# Reading the interface of a cadherin-like domain minibinder

The target is a cadherin-like domain-containing protein from Polynucleobacter sp. 30F-ANTBAC, possibly just one domain of it. The site spans several strands and their neighbouring loops.

Target sequence: VDPDDVNTVTEDTTLTVAANTGLLLNATDPEGNPLTITGYTIAGISGTQAVGSPVTIPNVGALRINADGSYSFVPVANYTGAIPVVTYVISDGQGGTDTSTLTLTM

The starting design is a 93-residue minibinder that meets this site with two helices.

Starting sequence: SKKFMNRLLQALKKTGQELEEALKKYKKSKKEIEKEVKDFKNEVFDLILEFAEYLKENPDLEDEELEKKVEKILKKIEKKLEKIKKKIEKLPQ

The predicted pose of the binder on its target:
Amino acid sequence: VDPDDVNTVTEDTTLTVAANTGLLLNATDPEGNPLTITGYTIAGISGTQAVGSPVTIPNVGALRINADGSYSFVPVANYTGAIPVVTYVISDGQGGTDTSTLTLTM
Amino acid sequence: SKKFMNRLLQALKKTGQELEEALKKYKKSKKEIEKEVKDFKNEVFDLILEFAEYLKENPDLEDEELEKKVEKILKKIEKKLEKIKKKIEKLPQ
């Protein structure tokens, strides 16, 4: 089970979140298997995004989410609007999966 | 400093779009080039993150110094982009 994640982005400032405080911090596997993120979607952008590669969110910024739950977001200058909600998939490596969301607030 | 980050973000967007479009023109079995494209995108993104940290550590730099730094980064990106484009052009069609 993984709670939805929320974080705050300061205008014109890059947000970088390390793995130990990232998307998997409070995620739990009842069997104790290691968890990874296998993919994610961004509201309003078609297709599933690969972990470990940056994606450009038009007029918003660029985001990279890694399999270990770390992520970085670089906002477009002067952007203060909404950032699309990210839905990511967590895998236990045994066929078990769950989804959760990341909401970044300016 | 705000205009410099946008220039780098635009470079990431445009170079990524160009390479993805180039790859779509080729058929199967392009796994090695796809990895190089992924590595390129990550390198550009990492350079952007490094520049953001540089700005944070050096808040009083003049625009002239920042312009020199950004131009050096952009030239590095362009050089790597051209190398990958040449590799893609050599793929069988």

On the target, the strands contribute residues such as Thr56, Ala62, Arg64 and Val74, and the loops Asp12, Thr13, Pro54 and Ala77. All structures and outcomes here are computed, not measured. Each candidate is built from and compared with the template, the best design so far, and its substitutions are kept only if it does better.

## 1. K13Y and A52Y

In the K13Y/A52Y variant, predicted recognition of the target is better, and it becomes the template. Binder Tyr13 rests on target Thr56, as the lysine did. Binder Ala52 only grazed target Thr14, whereas Tyr52 lies against Thr13 and Thr14. That added coverage may help, but neither substitution is tested alone.

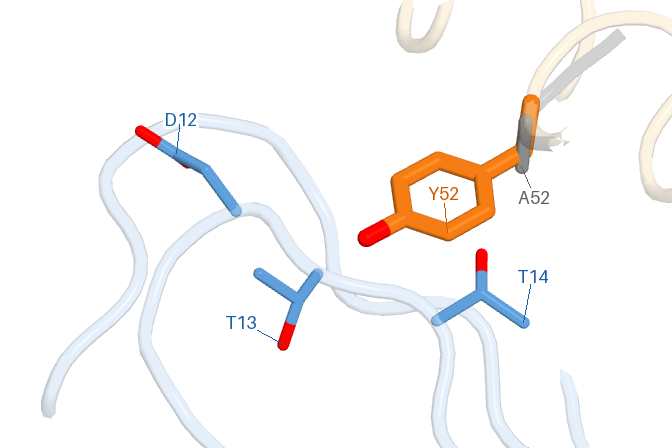
A52Y beside target Asp12, Thr13 and Thr14, with the old side chain gray, the new one orange and target residues blue. Only one of the repeated predictions is pictured each time, with dashes for its possible hydrogen bonds; the text goes by what most predictions agree on, which may be fewer bonds.

## 2. L9Y and L49V

Judged against the template, L9Y with L49V confers diminished predicted binding. Binder Tyr9 gives up leucine's contact with target Val74, reaching Gly61, Ala62 and the Ile57 backbone instead. The shorter Val49 leaves target Ser72, and binder Asn6 loses its hydrogen bond to the target's Ala77 backbone. The new contacts apparently fail to repay these losses.

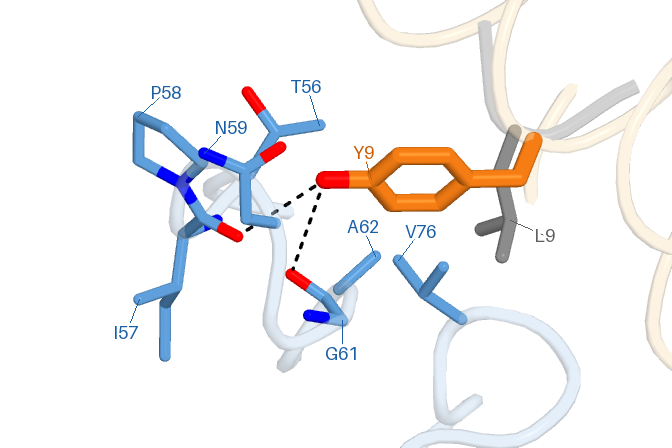
L9Y near target Ile57, Gly61, Ala62 and Val76.

## 3. K38L

The K38L variant is predicted to bind about as well as the template, which stays. Lysine and leucine both lean on target Ser53, suggesting that this contact does not need a charge.

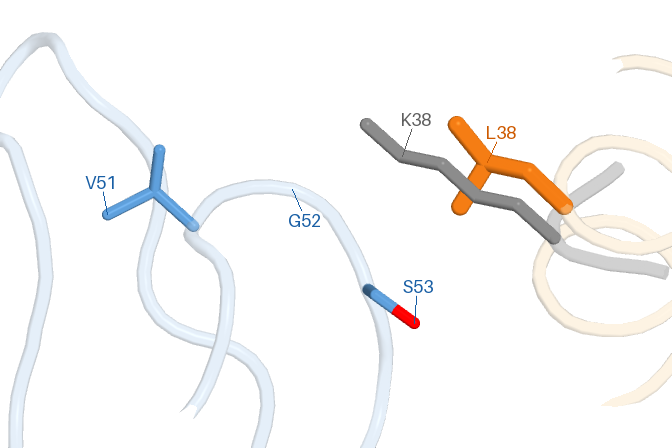
K38L beside target Val51, Gly52 and Ser53.

## 4. N6F and N42L

In the N6F/N42L variant, predicted recognition is far poorer, and no reliable bound arrangement emerges. In the template, binder Asn6 hydrogen-bonds to the target's Ala77 backbone, and Asn42 to Arg64 and the Gly52 backbone. Neither replacement side chain can form such bonds, a plausible cause, though the two effects cannot be separated.

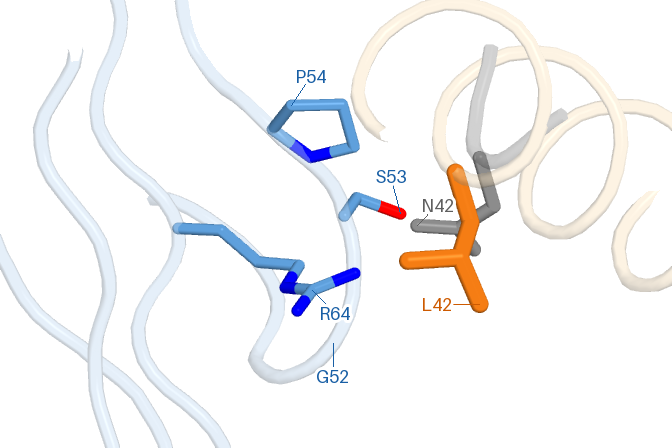
N42L near target Gly52, Pro54 and Arg64.

## 5. L12N

Relative to the template, L12N lowers predicted binding. Binder Leu12 brushes target Pro54, Thr56 and Ala62, while asparagine hydrogen-bonds to Thr56. That bond may not repay the cost of stripping water from an amide in partly nonpolar surroundings.

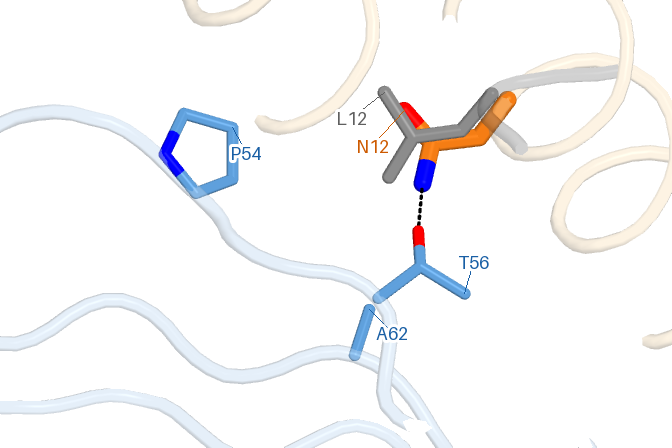
L12N among target Pro54, Thr56 and Ala62.

## 6. L12G and F45I

The L12G/F45I variant is predicted to be much the weaker binder, and the model cannot place it with confidence. Binder Phe45 had covered target Pro54, Ala62, Arg64, Ser72 and Val74, with Leu12 at the edge of that patch. Both substitutions remove nonpolar bulk, and glycine may also loosen the first helix.

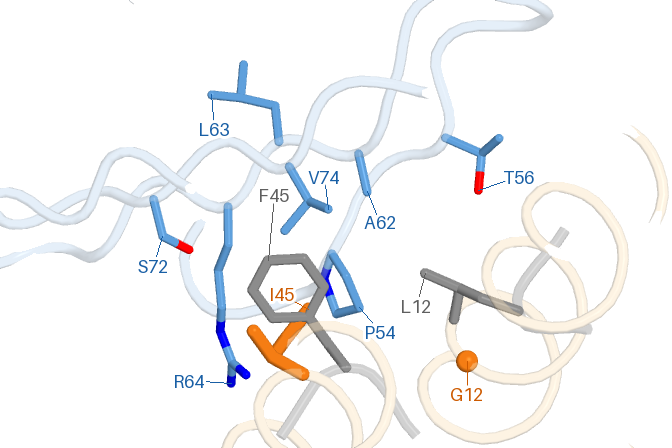
F45I and L12G over target Pro54, Thr56, Ala62, Arg64 and Val74.

## 7. L9V

In the L9V variant, predicted recognition is essentially intact, and the template stays. Valine only skims target Val74 and Val76, where leucine sat snugly. Meanwhile binder Leu12 settles on target Thr56, and Tyr13 hydrogen-bonds to the target backbone at Ile57 and Gly61, perhaps compensating.

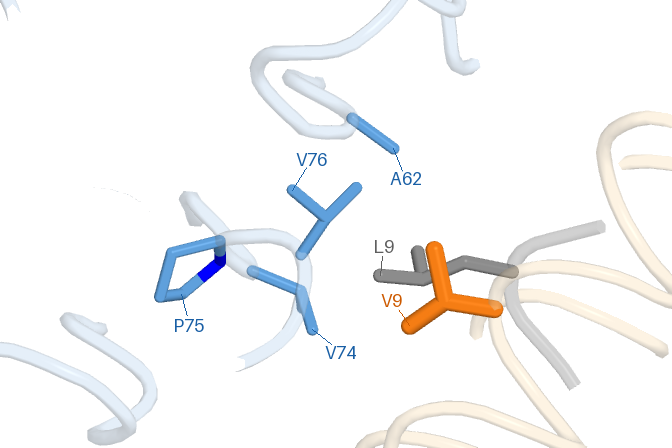
L9V beside target Val74, Pro75 and Val76.

## 8. K2Y

Judged against the template, K2Y confers greatly improved predicted binding and is carried forward. Binder Lys2 formed a salt bridge with target Asp12. Tyrosine sacrifices it but lies against Asp12, Thr13, Pro75 and Ala77, and hydrogen-bonds to the Pro75 backbone. A broad, anchored ring seems worth more here than an ion pair, which water readily weakens.

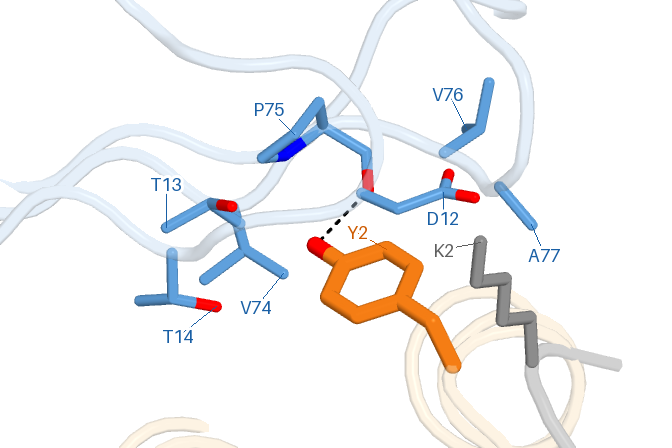
K2Y among target Asp12, Thr13, Pro75 and Ala77.

## 9. L12F and F45M

The L12F/F45M variant is the weaker predicted binder. Binder Phe12 extends from target Pro54 to Thr56 and Ala62, while Met45 keeps most of phenylalanine's contacts but loses Val74. A flexible chain may cover this patch less well than a flat ring, although Phe12 could also contribute.

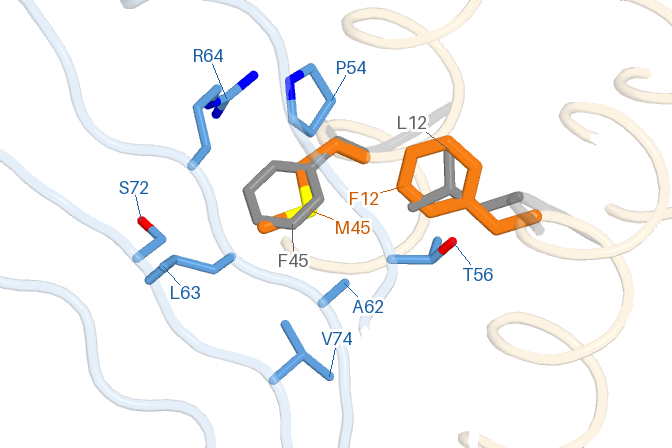
F45M and L12F near target Pro54, Thr56, Ala62 and Val74.

## 10. F45L and I48V

In the F45L/I48V variant, predicted recognition is poorer. Binder Leu45 retains only target Pro54 and Arg64, and Val48 scarcely reaches Val74, which isoleucine packed against. Both substitutions withdraw from Val74, probably leaving this hydrophobic residue poorly covered.

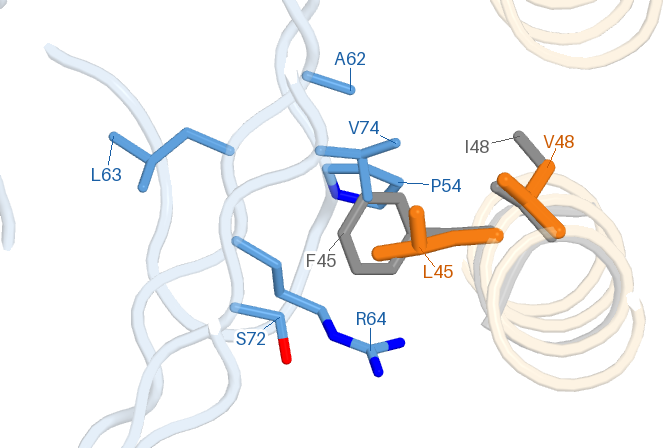
F45L and I48V facing target Pro54, Arg64 and Val74.

## 11. L9F and Y52N

Against the template, L9F with Y52N confers sharply diminished predicted binding. Binder Phe9 adds target Gly61, Ala62 and Pro75 to leucine's contacts, while Asn52 trades ring packing on Thr13 and Thr14 for a hydrogen bond to Thr14. Binder Tyr2 also loses target Asp12, Thr13 and its Pro75 hydrogen bond, so the damage may be partly indirect.

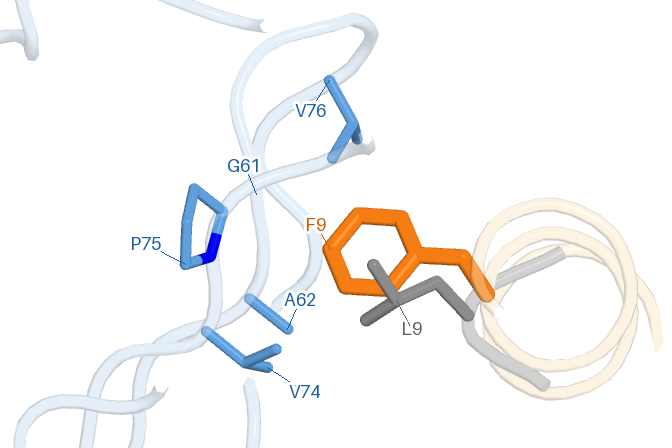
L9F among target Gly61, Ala62, Val74, Pro75 and Val76.

## 12. D46E

The D46E variant is predicted to bind more weakly than the template. Both acids form a salt bridge with target Arg64, although binder Tyr2 now loses target Thr13. The longer side chain might shift the binder, but the contacts offer no clear explanation.

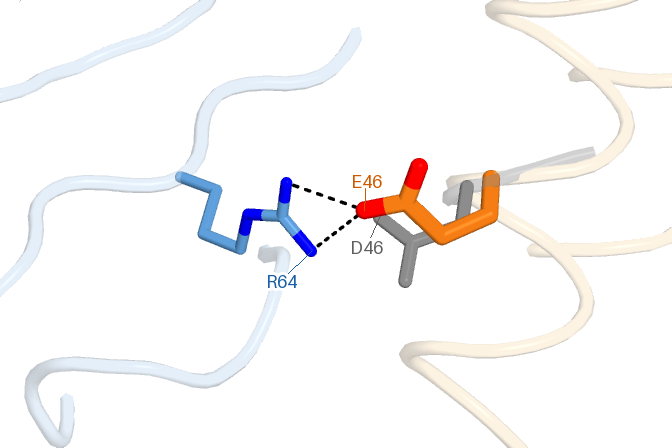
D46E beside target Arg64.

## 13. L12Y and I48V

In the L12Y/I48V variant, predicted recognition is far poorer. Binder Tyr12 keeps target Pro54 and adds a hydrogen bond to its backbone, while Val48 again retreats from Val74. Elsewhere, binder Tyr2 stops packing on Pro75, Lys41 leaves Pro54, and Asn6 loses its Ala77 bond. Such scattered losses suggest that the whole binder sits differently.

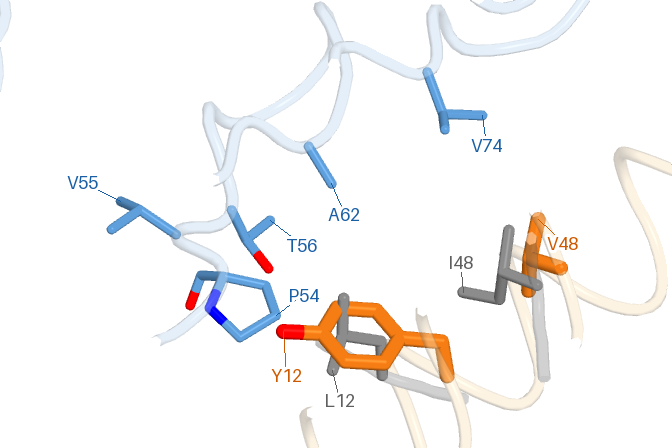
L12Y and I48V near target Pro54, Thr56 and Val74.

## 14. F45I

On its own, F45I confers greatly diminished predicted binding. Isoleucine holds target Pro54 and Arg64 but abandons Ala62, Ser72 and Val74, and a new hydrogen bond from binder Tyr52 to the target's Thr14 backbone does not compensate. Hydrophobicity alone seems insufficient without the ring's reach.

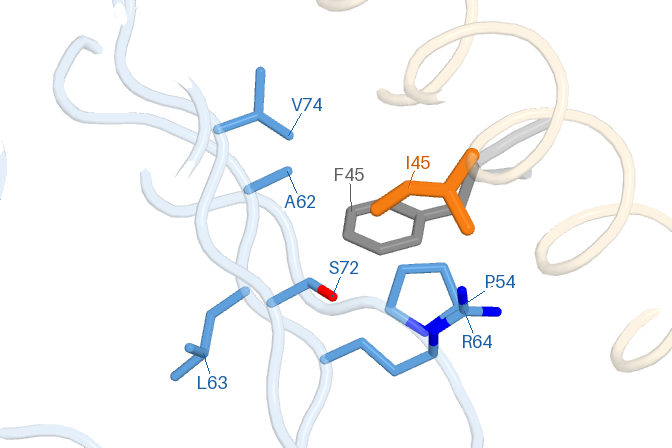
F45I over target Pro54, Ala62, Arg64, Ser72 and Val74.

## 15. Y2A and L9E

The Y2A/L9E variant is by far the weaker predicted binder. Binder Ala2 keeps only target Asp12. Glu9 loses Val76 and brings a charge next to nonpolar Val74, and binder Asn6 loses its Ala77 bond. Either substitution could be costly.

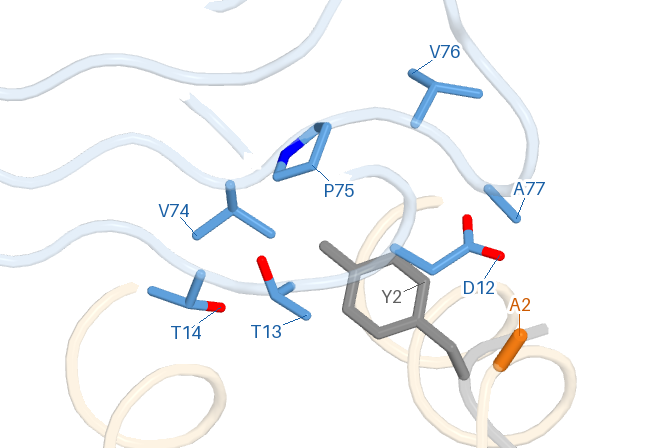
Y2A near target Asp12, Thr13, Pro75 and Ala77.

## 16. Y2L

In the Y2L variant, predicted recognition is much poorer. Leucine touches only target Asp12, giving up Thr13, Pro75, Ala77 and the backbone hydrogen bond. This isolates binder position 2, where an aliphatic side chain apparently cannot stand in for tyrosine.

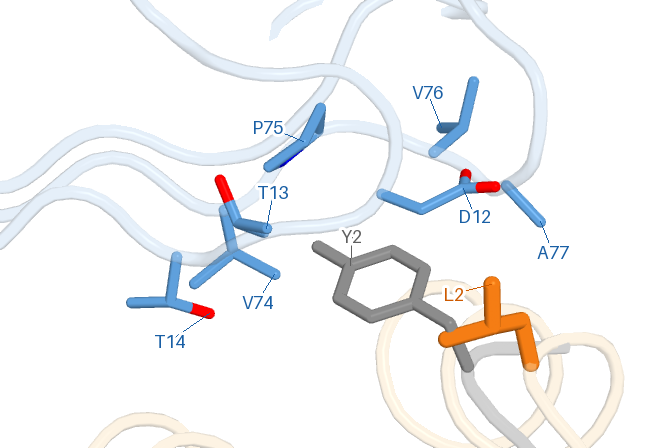
Y2L near target Asp12, Thr13, Pro75 and Ala77.

## 17. Y2W and Y13Q

Judged against the template, Y2W with Y13Q confers greatly diminished predicted binding. Yet binder Trp2 reproduces tyrosine's contacts, including the bond to the target's Pro75 backbone, and Gln13 still rests on target Thr56. The contacts do not explain the drop or show which substitution causes it.

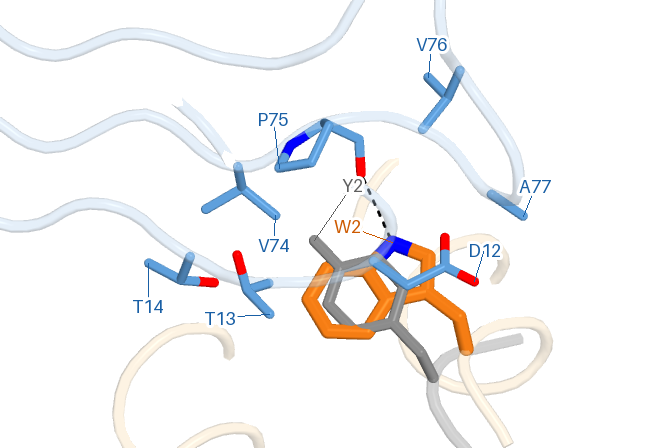
Y2W among target Asp12, Thr13, Pro75 and Ala77.

## What this target wants from a binder

The best design is candidate 8, carrying K2Y, K13Y and A52Y. It is predicted to bind far better than the starting design, with a confidently modelled interface.

Final sequence: SYKFMNRLLQALYKTGQELEEALKKYKKSKKEIEKEVKDFKNEVFDLILEFYEYLKENPDLEDEELEKKVEKILKKIEKKLEKIKKKIEKLPQ

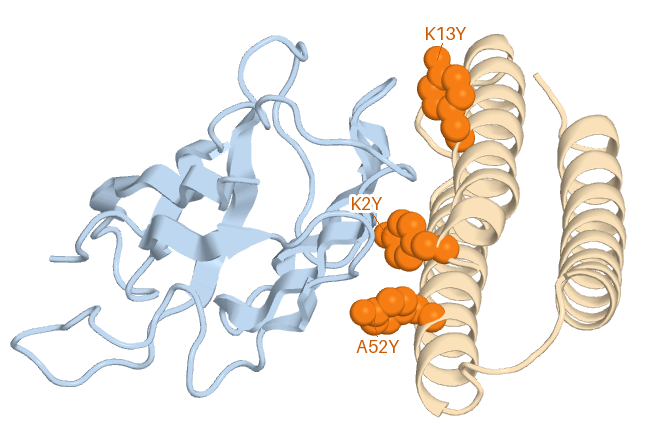
The final complex, with the target pale blue, the binder pale orange and the side chains that differ from the start as orange spheres.

The predictions most clearly favor two aromatic anchors on the binder: Tyr2, packed between the target's Asp12–Thr13 loop and Pro75, and Phe45, spanning target Pro54 to Val74. They also favor tyrosines at binder positions 13 and 52, against target Thr56 and Thr13–Thr14, though these are supported only as a pair.

Around the anchors, the models prefer moderate aliphatic side chains at binder positions 9, 12, 48 and 49, with the evidence for the last two coming from combined substitutions. Position 9 tolerates valine, and position 38 accepts leucine. Short polar residues complete the interface: Asp46 pairs with target Arg64, while Asn6 and Asn42, tested only together, bond to the target's backbone.

The predictions argue against replacing either anchor with an aliphatic residue, putting asparagine at position 12, or lengthening Asp46. Every candidate with an aromatic ring at position 9 or 12 also fares worse, though always alongside another substitution. A new contact is no guarantee of better predicted binding, especially when established ones are lost elsewhere.